Nanobody design against ribosomal protein bS6

The target is bacterial bS6, a protein of the small ribosomal subunit. Its site spans a positively charged helix, a strand and nearby loops.

Target sequence, possibly one domain of the protein: MTKRRKKLKNYEVLTVFKASLDADEIDKNLSKIEENVNKFEGKIVKVEKIGRKKLAYDIQKFSDGYFVNQIVALPAEKVKEFRRMLKLNDNILRIMLLDITEKAAV

Starting nanobody (VHH) sequence: QVQLVESGGGLVQAGGTLKLSCAASGSITNFDERAWYRQAPGKQRELVASIDADGSPLYADSVKGRFTISKDNAENTLYLRMNSLKPEDTAVYYCKAILERGGGNLNYWGQGTQVTVSS

Predicted starting complex, target first:
């Protein structure tokens, strides 16, 4: 039986970090995310540090968050595990993850 | 509110076995994620194992094959069975429960229990 490699799909991942993190701590968290993406046989396509923004409502007593948007290529079967790893990161207040494979063709 | 209380820590010889328990108080029994973390002296707290609402476990590479996470929903208790313990496993072990909300996660932490593995 031939082992098949799954095609990578592109995901837009918006991550809101605790505003209490400094720049070094943000970079450390992004490096850890990249390590996990590599373990899932994916890659980071793009990273955009949006910066500090007010939240529409408080999350875990934070009124601000540090927003980072990423484009991440992952095998579809690893997406649930990736989202779960982000959820387990105590520095992350909120995660939004969208499959943009078709939209990325524009 | 939810209160988490760990138990089962202690001193054990290398190669030994321990079972940690984390009882959750309150009426909430279907957390979205339950997890064990550990913190060794001078190190950052790290994820050891987690189990989601569906019962799917996830393990750190350093403990795969040696540790088993499980839960008992009727007793609202999370477990960690630790086999083939090594001195490197020495740490304070914390349990965590996550309840997902539309606006963010609610995180609950226990007080921690010490595990010491002697050579």
């Amino acid at each position: 039986m031939t082992k098949r490699r799954k095609k990578l799909k592109n995901y837009e991942v918006l991550t809101v970090f605790k505003a209490s993190l400094d720049a070094d701590e943000i970079d450390k968290n992004l490096s850890k995310i990249e390590e996990n993406v590599n373990k899932f046989e994916g890659k980071i396509v793009k990273v955009e540090k949006i910066g500090r923004k007010k939240l529409a409502y408080d999350i875990q007593k934070f009124s601000d968050g540090y927003f980072v948007n990423q484009i991440v290529a992952l095998p579809a079967e690893k997406v649930k595990e990736f989202r779960r790893m982000l959820k387990l990161n105590d520095n992350i207040l909120r995660i939004m993850l969208l499959d943009i494979t078709e939209k990325a063709a524009v | 509110q939810v209160q988490l209380v760990e138990s089962g820590g202690g001193l054990v010889q290398a190669g030994g076995t321990l079972k940690l328990s984390c009882a959750a108080s309150g009426s909430i029994t279907n957390f979205d994620e339950r997890a064990w973390y550990r913190q060794a002296p001078g190190k950052q707290r790290e994820l050891v194992a987690s189990i989601d609402a569906d019962g799917s476990p996830l393990y750190a590479d350093s403990v795969k094959g040696r540790f088993t996470i499980s839960k008992d929903n009727a007793e609202n208790t999370l477990y960690l069975r630790m086999n083939s313990l090594k001195p490197e496993d020495t740490a304070v072990y914390y349990c965590k429960a996550i309840l997902e909300r539309g606006g963010g996660n609610l995180n609950y932490w226990g007080q921690g229990t010490q595990v010491t593995v002697s050579s």

Numbering is sequential along each chain, not by an antibody scheme. The target's helix presents Lys80, Arg83, Arg84, Lys87 and Leu88, the strand runs from Leu93 to Met96, and the loops supply Tyr57, Ile59, Gln60, Asp90 and Ile92.

All structures and binding effects described here come from computation, not laboratory tests. Each step changes the reference, meaning the best design so far, and is compared with it.

Step 1. Judged against the starting design, p.Gly104Ala in CDR3 confers no predicted change in binding. The glycine only grazes target Ile59 and Leu93, whereas alanine rests against Ile59 and Arg94. Binder residues 103 and 105 gain backbone hydrogen bonds with the target strand, but binder Glu33 loses its salt bridge to target Lys87. Gains and losses may cancel, and the change is not kept.

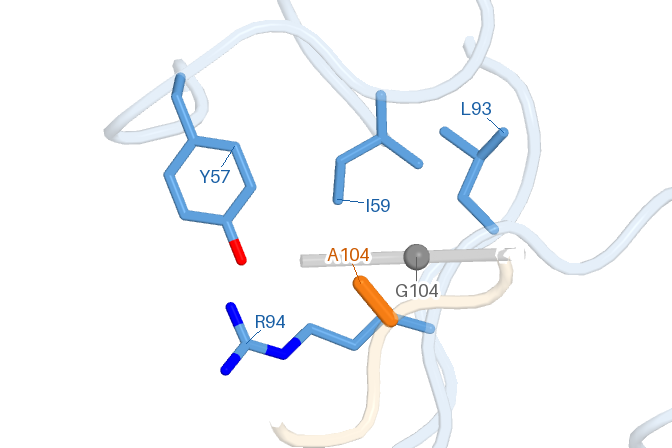
Binder change p.Gly104Ala beside target Tyr57, Ile59, Leu93 and Arg94, with the old side chain gray, the new one orange and target residues blue. Throughout, dashed lines are the polar contacts of just the one model drawn; only those that persist from model to model count as bonds in the text.

Step 2. A change is made in CDR1: p.Glu33Ile. Predicted binding is about the same. Isoleucine keeps the glutamate's packing against target Arg84, Lys87 and Leu88 but cannot form its salt bridges to the first two. This suggests that the charge is dispensable here, or that better hydrophobic contact makes up for it. Glu33 stays.

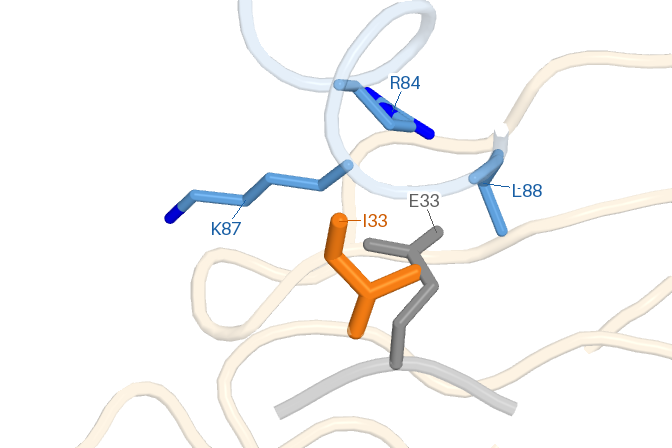
Binder change p.Glu33Ile with target Arg84, Lys87 and Leu88.

Step 3. In the presence of p.Asn105Leu in CDR3, modelled binding appears enhanced. The asparagine offers only a backbone hydrogen bond to target Gln60. Leucine retains it and nestles against target Lys87, Ile92, Leu93 and Ile95, a largely nonpolar patch. Backbone hydrogen bonds also pair it with target Leu93, and binder Gly103 with target Ile95. Those bonds arise in step 1 without net benefit, so the hydrophobic packing is the likelier cause. This design becomes the reference.

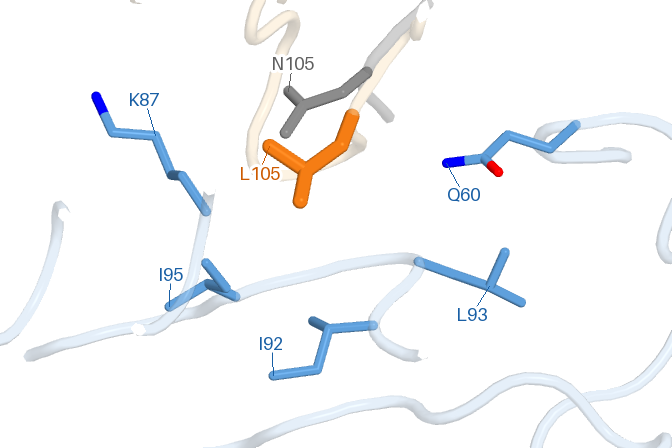
Binder change p.Asn105Leu with target Gln60, Lys87, Ile92, Leu93 and Ile95.

Step 4. Against the new reference, p.Ser50Arg in CDR2 confers greatly diminished predicted binding. The serine lies against target Leu88, while with arginine the nanobody cannot be placed on the target reliably. Crowding is a plausible cause, perhaps aggravated by a positive charge near target Arg84. The change is discarded.

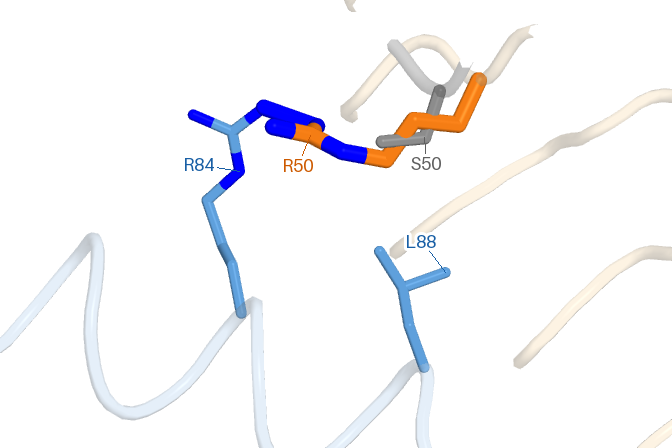
Binder change p.Ser50Arg with target Arg84 and Leu88.

Step 5. CDR3 receives p.Lys96Leu, and the computed outcome for binding is essentially no change. The lysine forms a salt bridge with target Asp90, whereas leucine makes no lasting contact with the target. That ion pair seems to contribute little, as is common when charges are exposed to water. The reference keeps Lys96.

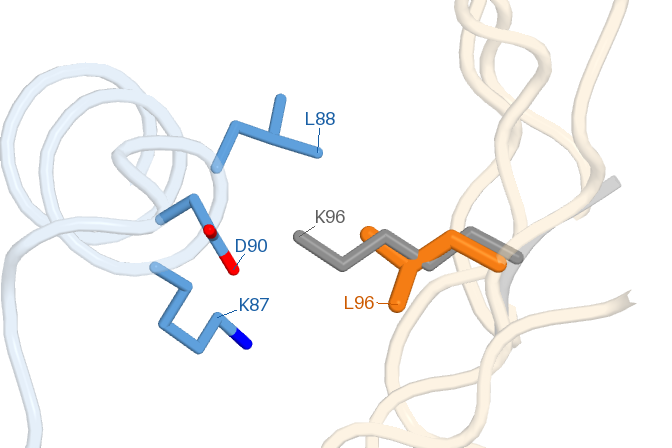
Binder change p.Lys96Leu with target Lys87, Leu88 and Asp90.

Step 6. With p.Gly104Phe in CDR3, predicted binding appears unaffected. The ring lies against target Tyr57, Ile59 and Arg94, where glycine makes only glancing contact. Binder Leu105 loses its backbone hydrogen bond to target Gln60, while binder Asn107 gains one. The position evidently has room for a large side chain, but the extra contact brings no net gain and the change is dropped.

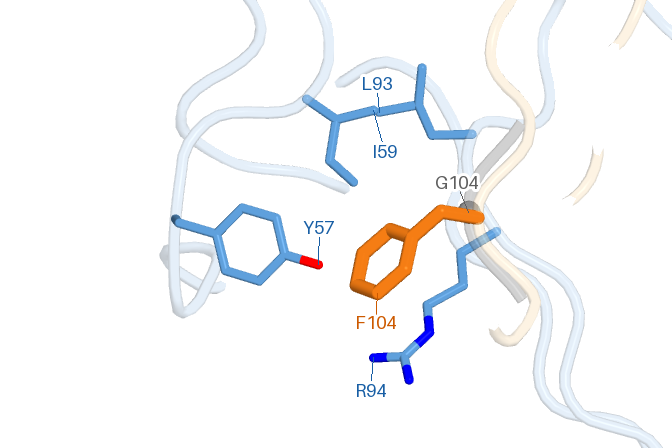
Binder change p.Gly104Phe with target Tyr57, Ile59, Leu93 and Arg94.

Step 7. Judged against the reference, p.Ser50Val in CDR2 confers diminished predicted binding. Valine touches target Leu88 as serine does and adds a backbone hydrogen bond to target Arg84. However, binder Glu33 comes away from Leu88 and binder Leu58 from Arg84, although Glu33 regains its bridge to target Lys87. The branched side chain may be nudging its neighbors out of place. Ser50 stays.

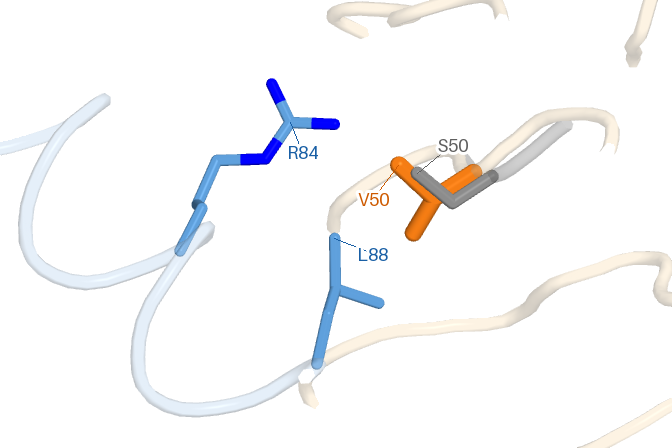
Binder change p.Ser50Val with target Arg84 and Leu88.

Step 8. The same CDR2 position receives p.Ser50Gly. The modelled outcome is no appreciable change in binding. Glycine gives up the serine's contact with target Leu88 and just brushes Arg84, while binder Leu58 now meets Leu88, possibly compensating. Smallness seems to matter more here than the hydroxyl group. The change is not carried forward.

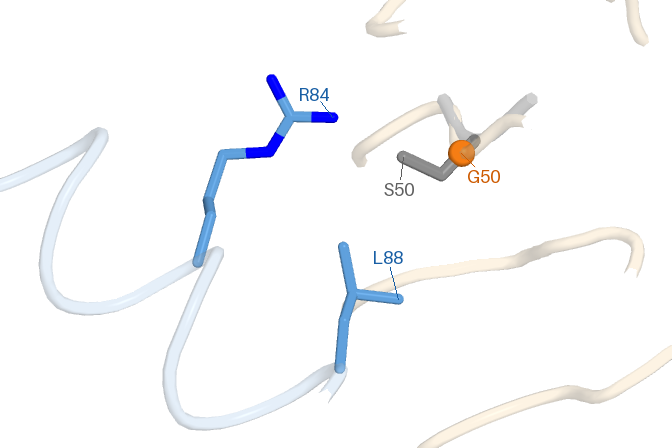
Binder change p.Ser50Gly with target Arg84 and Leu88.

Step 9. In the presence of p.Leu99Lys in CDR3, computed binding appears enhanced. Neither residue has a persistent contact with the target, and the only new interaction is a salt bridge between binder Asp32 and target Lys87. The effect is presumably indirect, perhaps through loop shape or a better tolerance of water, but the contacts do not settle it. Lys99 joins Leu105 in the reference.

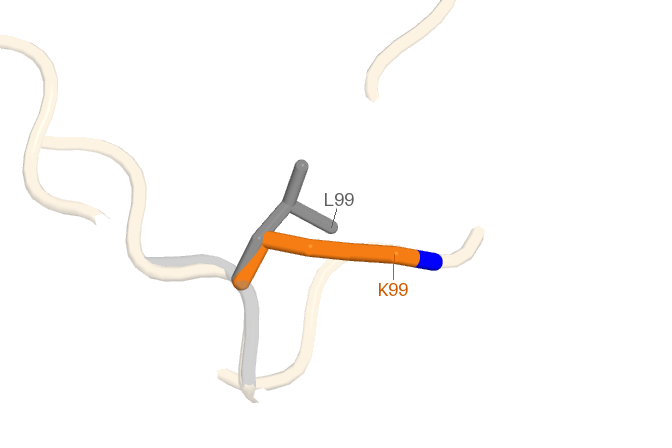
Binder change p.Leu99Lys, with no target residue near enough to be drawn.

Step 10. Relative to this reference, p.Ser50Leu in CDR2 confers sharply diminished predicted binding. Serine's contact with target Leu88 gives way to a complex with no dependable arrangement. Leucine is uncharged and might seem a natural partner for Leu88, so size best explains the series: glycine is tolerated, valine costs something, and leucine and arginine cost far more. The change is discarded.

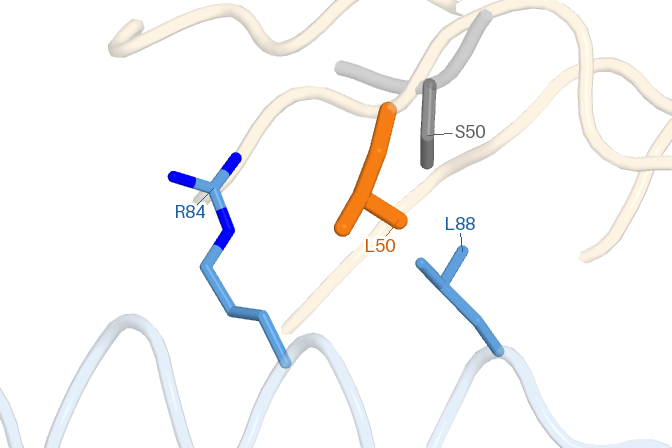
Binder change p.Ser50Leu with target Arg84 and Leu88.

Step 11. A reversion is made in CDR3: p.Leu105Asn. The predicted outcome for binding is a decline. Asparagine merely skims target Lys87, giving up the leucine's packing on Ile92 and Leu93 and its backbone bonds to Gln60 and Leu93. Salt bridges from binder Asp32 and Asp54 also disappear, though binder Glu33 gains one. This supports the reading that leucine anchors the loop, and Leu105 stays.

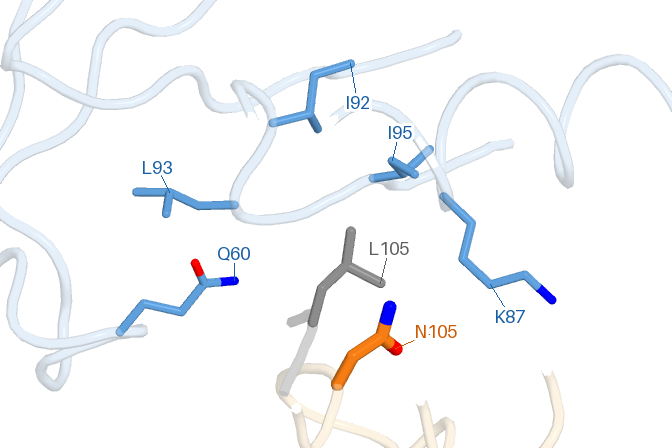
Binder change p.Leu105Asn with target Gln60, Lys87, Ile92, Leu93 and Ile95.

Step 12. With p.Asn107Tyr in CDR3, modelled binding appears diminished. The asparagine hydrogen-bonds to target Gln60 and Asp90. Tyrosine still leans on Gln60 but trades both bonds for one to the backbone of target Ile92, and binder Gly102 loses its backbone bond to target Arg94. A compact amide probably suits this polar spot better than a long ring. Asn107 is retained.

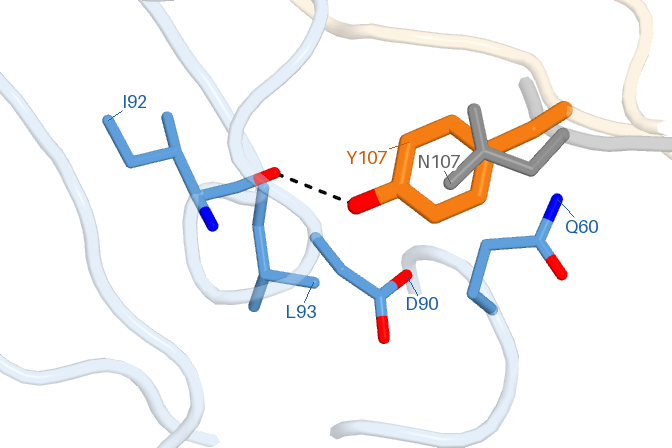
Binder change p.Asn107Tyr with target Gln60, Asp90, Ile92 and Leu93.

Step 13. Judged against a reference that now carries Lys99 and Leu105, p.Gly104Ala in CDR3 confers improved predicted binding. Alanine turns the glycine's faint contacts into packing against target Ile59, and nothing is lost elsewhere. The same change is neutral in step 1, so its value depends on context. With the loop already anchored, a methyl group may add contact and limit flexibility without forcing a rearrangement. This design becomes the reference.

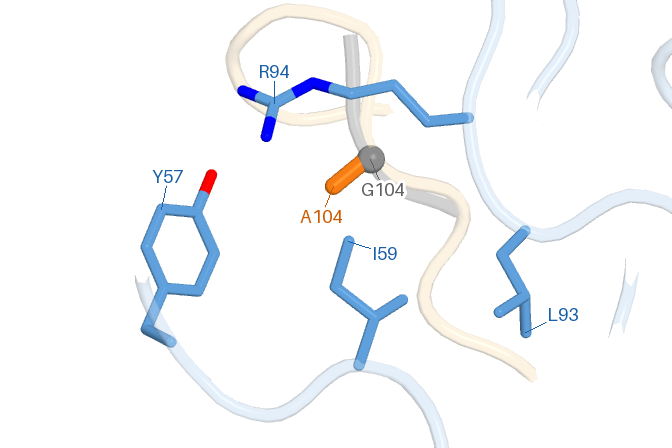
Binder change p.Gly104Ala with target Tyr57, Ile59, Leu93 and Arg94.

Step 14. A change is made in CDR3: p.Leu105Tyr. The computed outcome for binding is a steep decline. Tyrosine preserves the leucine's packing on target Lys87, Ile92 and Leu93 and both backbone bonds, while binder Asp32 and Ile98 gain contact with Lys87. These contacts do not explain the loss, though a bulky ring with a polar tip may fit the patch poorly. Leu105 stays.

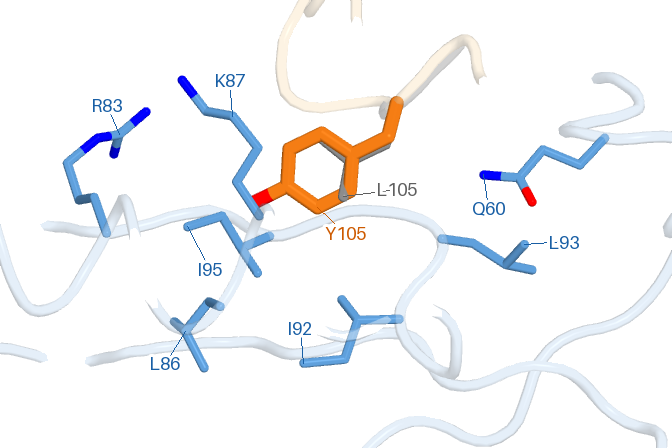
Binder change p.Leu105Tyr with target Gln60, Arg83, Leu86, Lys87, Ile92, Leu93 and Ile95.

Step 15. In the presence of p.Asp52Ile in CDR2, predicted binding appears greatly diminished. Isoleucine still touches target Arg84 but cannot replace the aspartate's salt bridge to it. Binder Ser50 gains a hydrogen bond to Arg84, while binder Asp32, Leu58 and Asn107 each lose an interaction. Unlike the charge on binder Glu33, this one seems important for holding the arginine. Asp52 is retained.

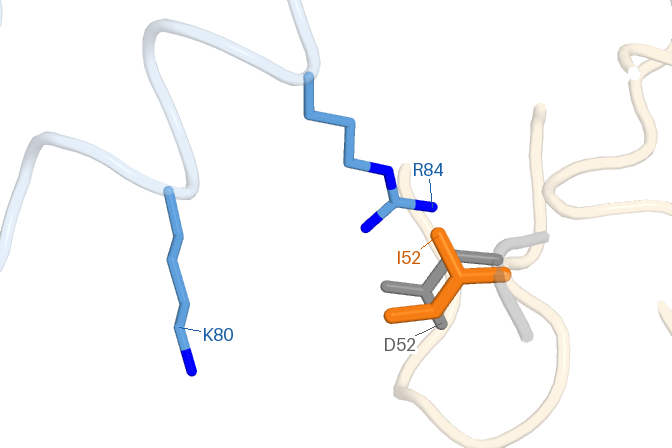
Binder change p.Asp52Ile with target Lys80 and Arg84.

Step 16. Against the reference, p.Gly103Leu in CDR3 confers much weaker predicted binding. Leucine keeps the glycine's backbone bond with target Ile95 and adds packing on Arg94 and Met96, but binder Gly102 loses its backbone bond to Arg94. The loop may need glycine's flexibility or lack of bulk to lie along the strand. The change is dropped.

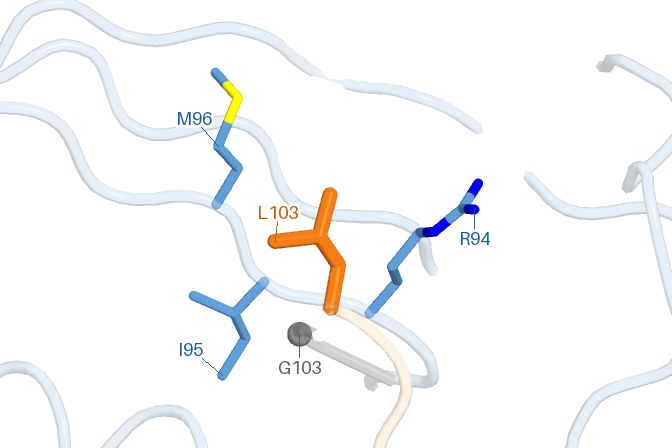
Binder change p.Gly103Leu with target Arg94, Ile95 and Met96.

Step 17. The same CDR3 position receives p.Gly103Glu. The modelled outcome for binding is a large decline. Glutamate keeps the backbone bond with target Ile95, lies against Arg94, Ile95 and Met96, and forms a salt bridge with Arg94. Yet the bond from binder Gly102 to Arg94 again disappears. Since nonpolar and charged replacements fare alike, the likely problem is the loss of glycine itself. Gly103 stays.

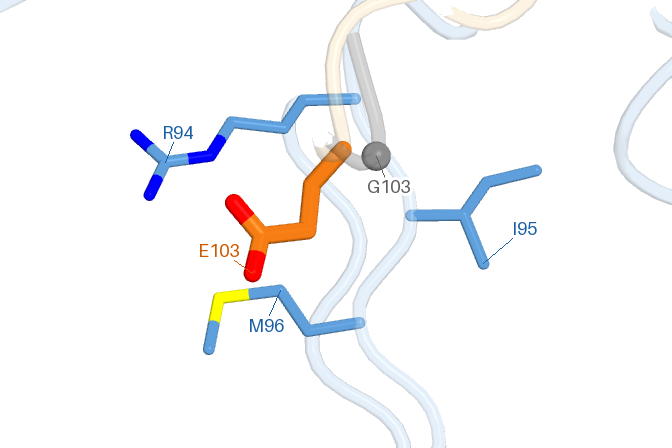
Binder change p.Gly103Glu with target Arg94, Ile95 and Met96.

The best design overall is that of step 13, combining p.Leu99Lys, p.Gly104Ala and p.Asn105Leu. It is predicted to bind far better than the starting nanobody, and its interface is modelled with confidence.

Final sequence: QVQLVESGGGLVQAGGTLKLSCAASGSITNFDERAWYRQAPGKQRELVASIDADGSPLYADSVKGRFTISKDNAENTLYLRMNSLKPEDTAVYYCKAIKERGGALLNYWGQGTQVTVSS

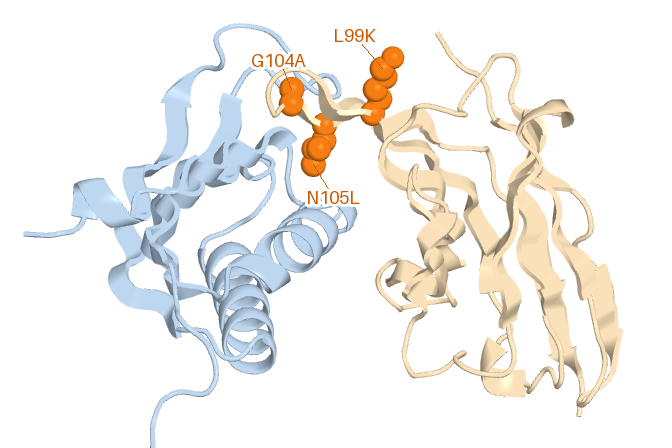
The whole final complex, with the target pale blue, the binder pale orange and side chains that differ from the start as orange spheres.

Along the target's helix, the predictions favor acidic partners, with the clearest evidence for binder Asp52 facing target Arg84. Binder Asp32, Asp54 and Glu100 also form salt bridges, though these are not tested individually, while the charges of binder Glu33 and Lys96 seem replaceable. Binder position 50, beside target Leu88, is best kept as small as serine or glycine.

Along the target's strand, the predictions favor a CDR3 that pairs backbone to backbone and sets Leu105 against target Lys87, Ile92 and Leu93. Around that anchor they prefer glycine at binder position 103, alanine at 104 against target Ile59, asparagine at 107 beside target Gln60, and lysine over leucine at the noncontacting position 99. They disfavor bulk at binder position 50, loss of the acid at 52, replacement of Gly103, asparagine at 105, and tyrosine at 105 or 107, even where the substitution adds contacts.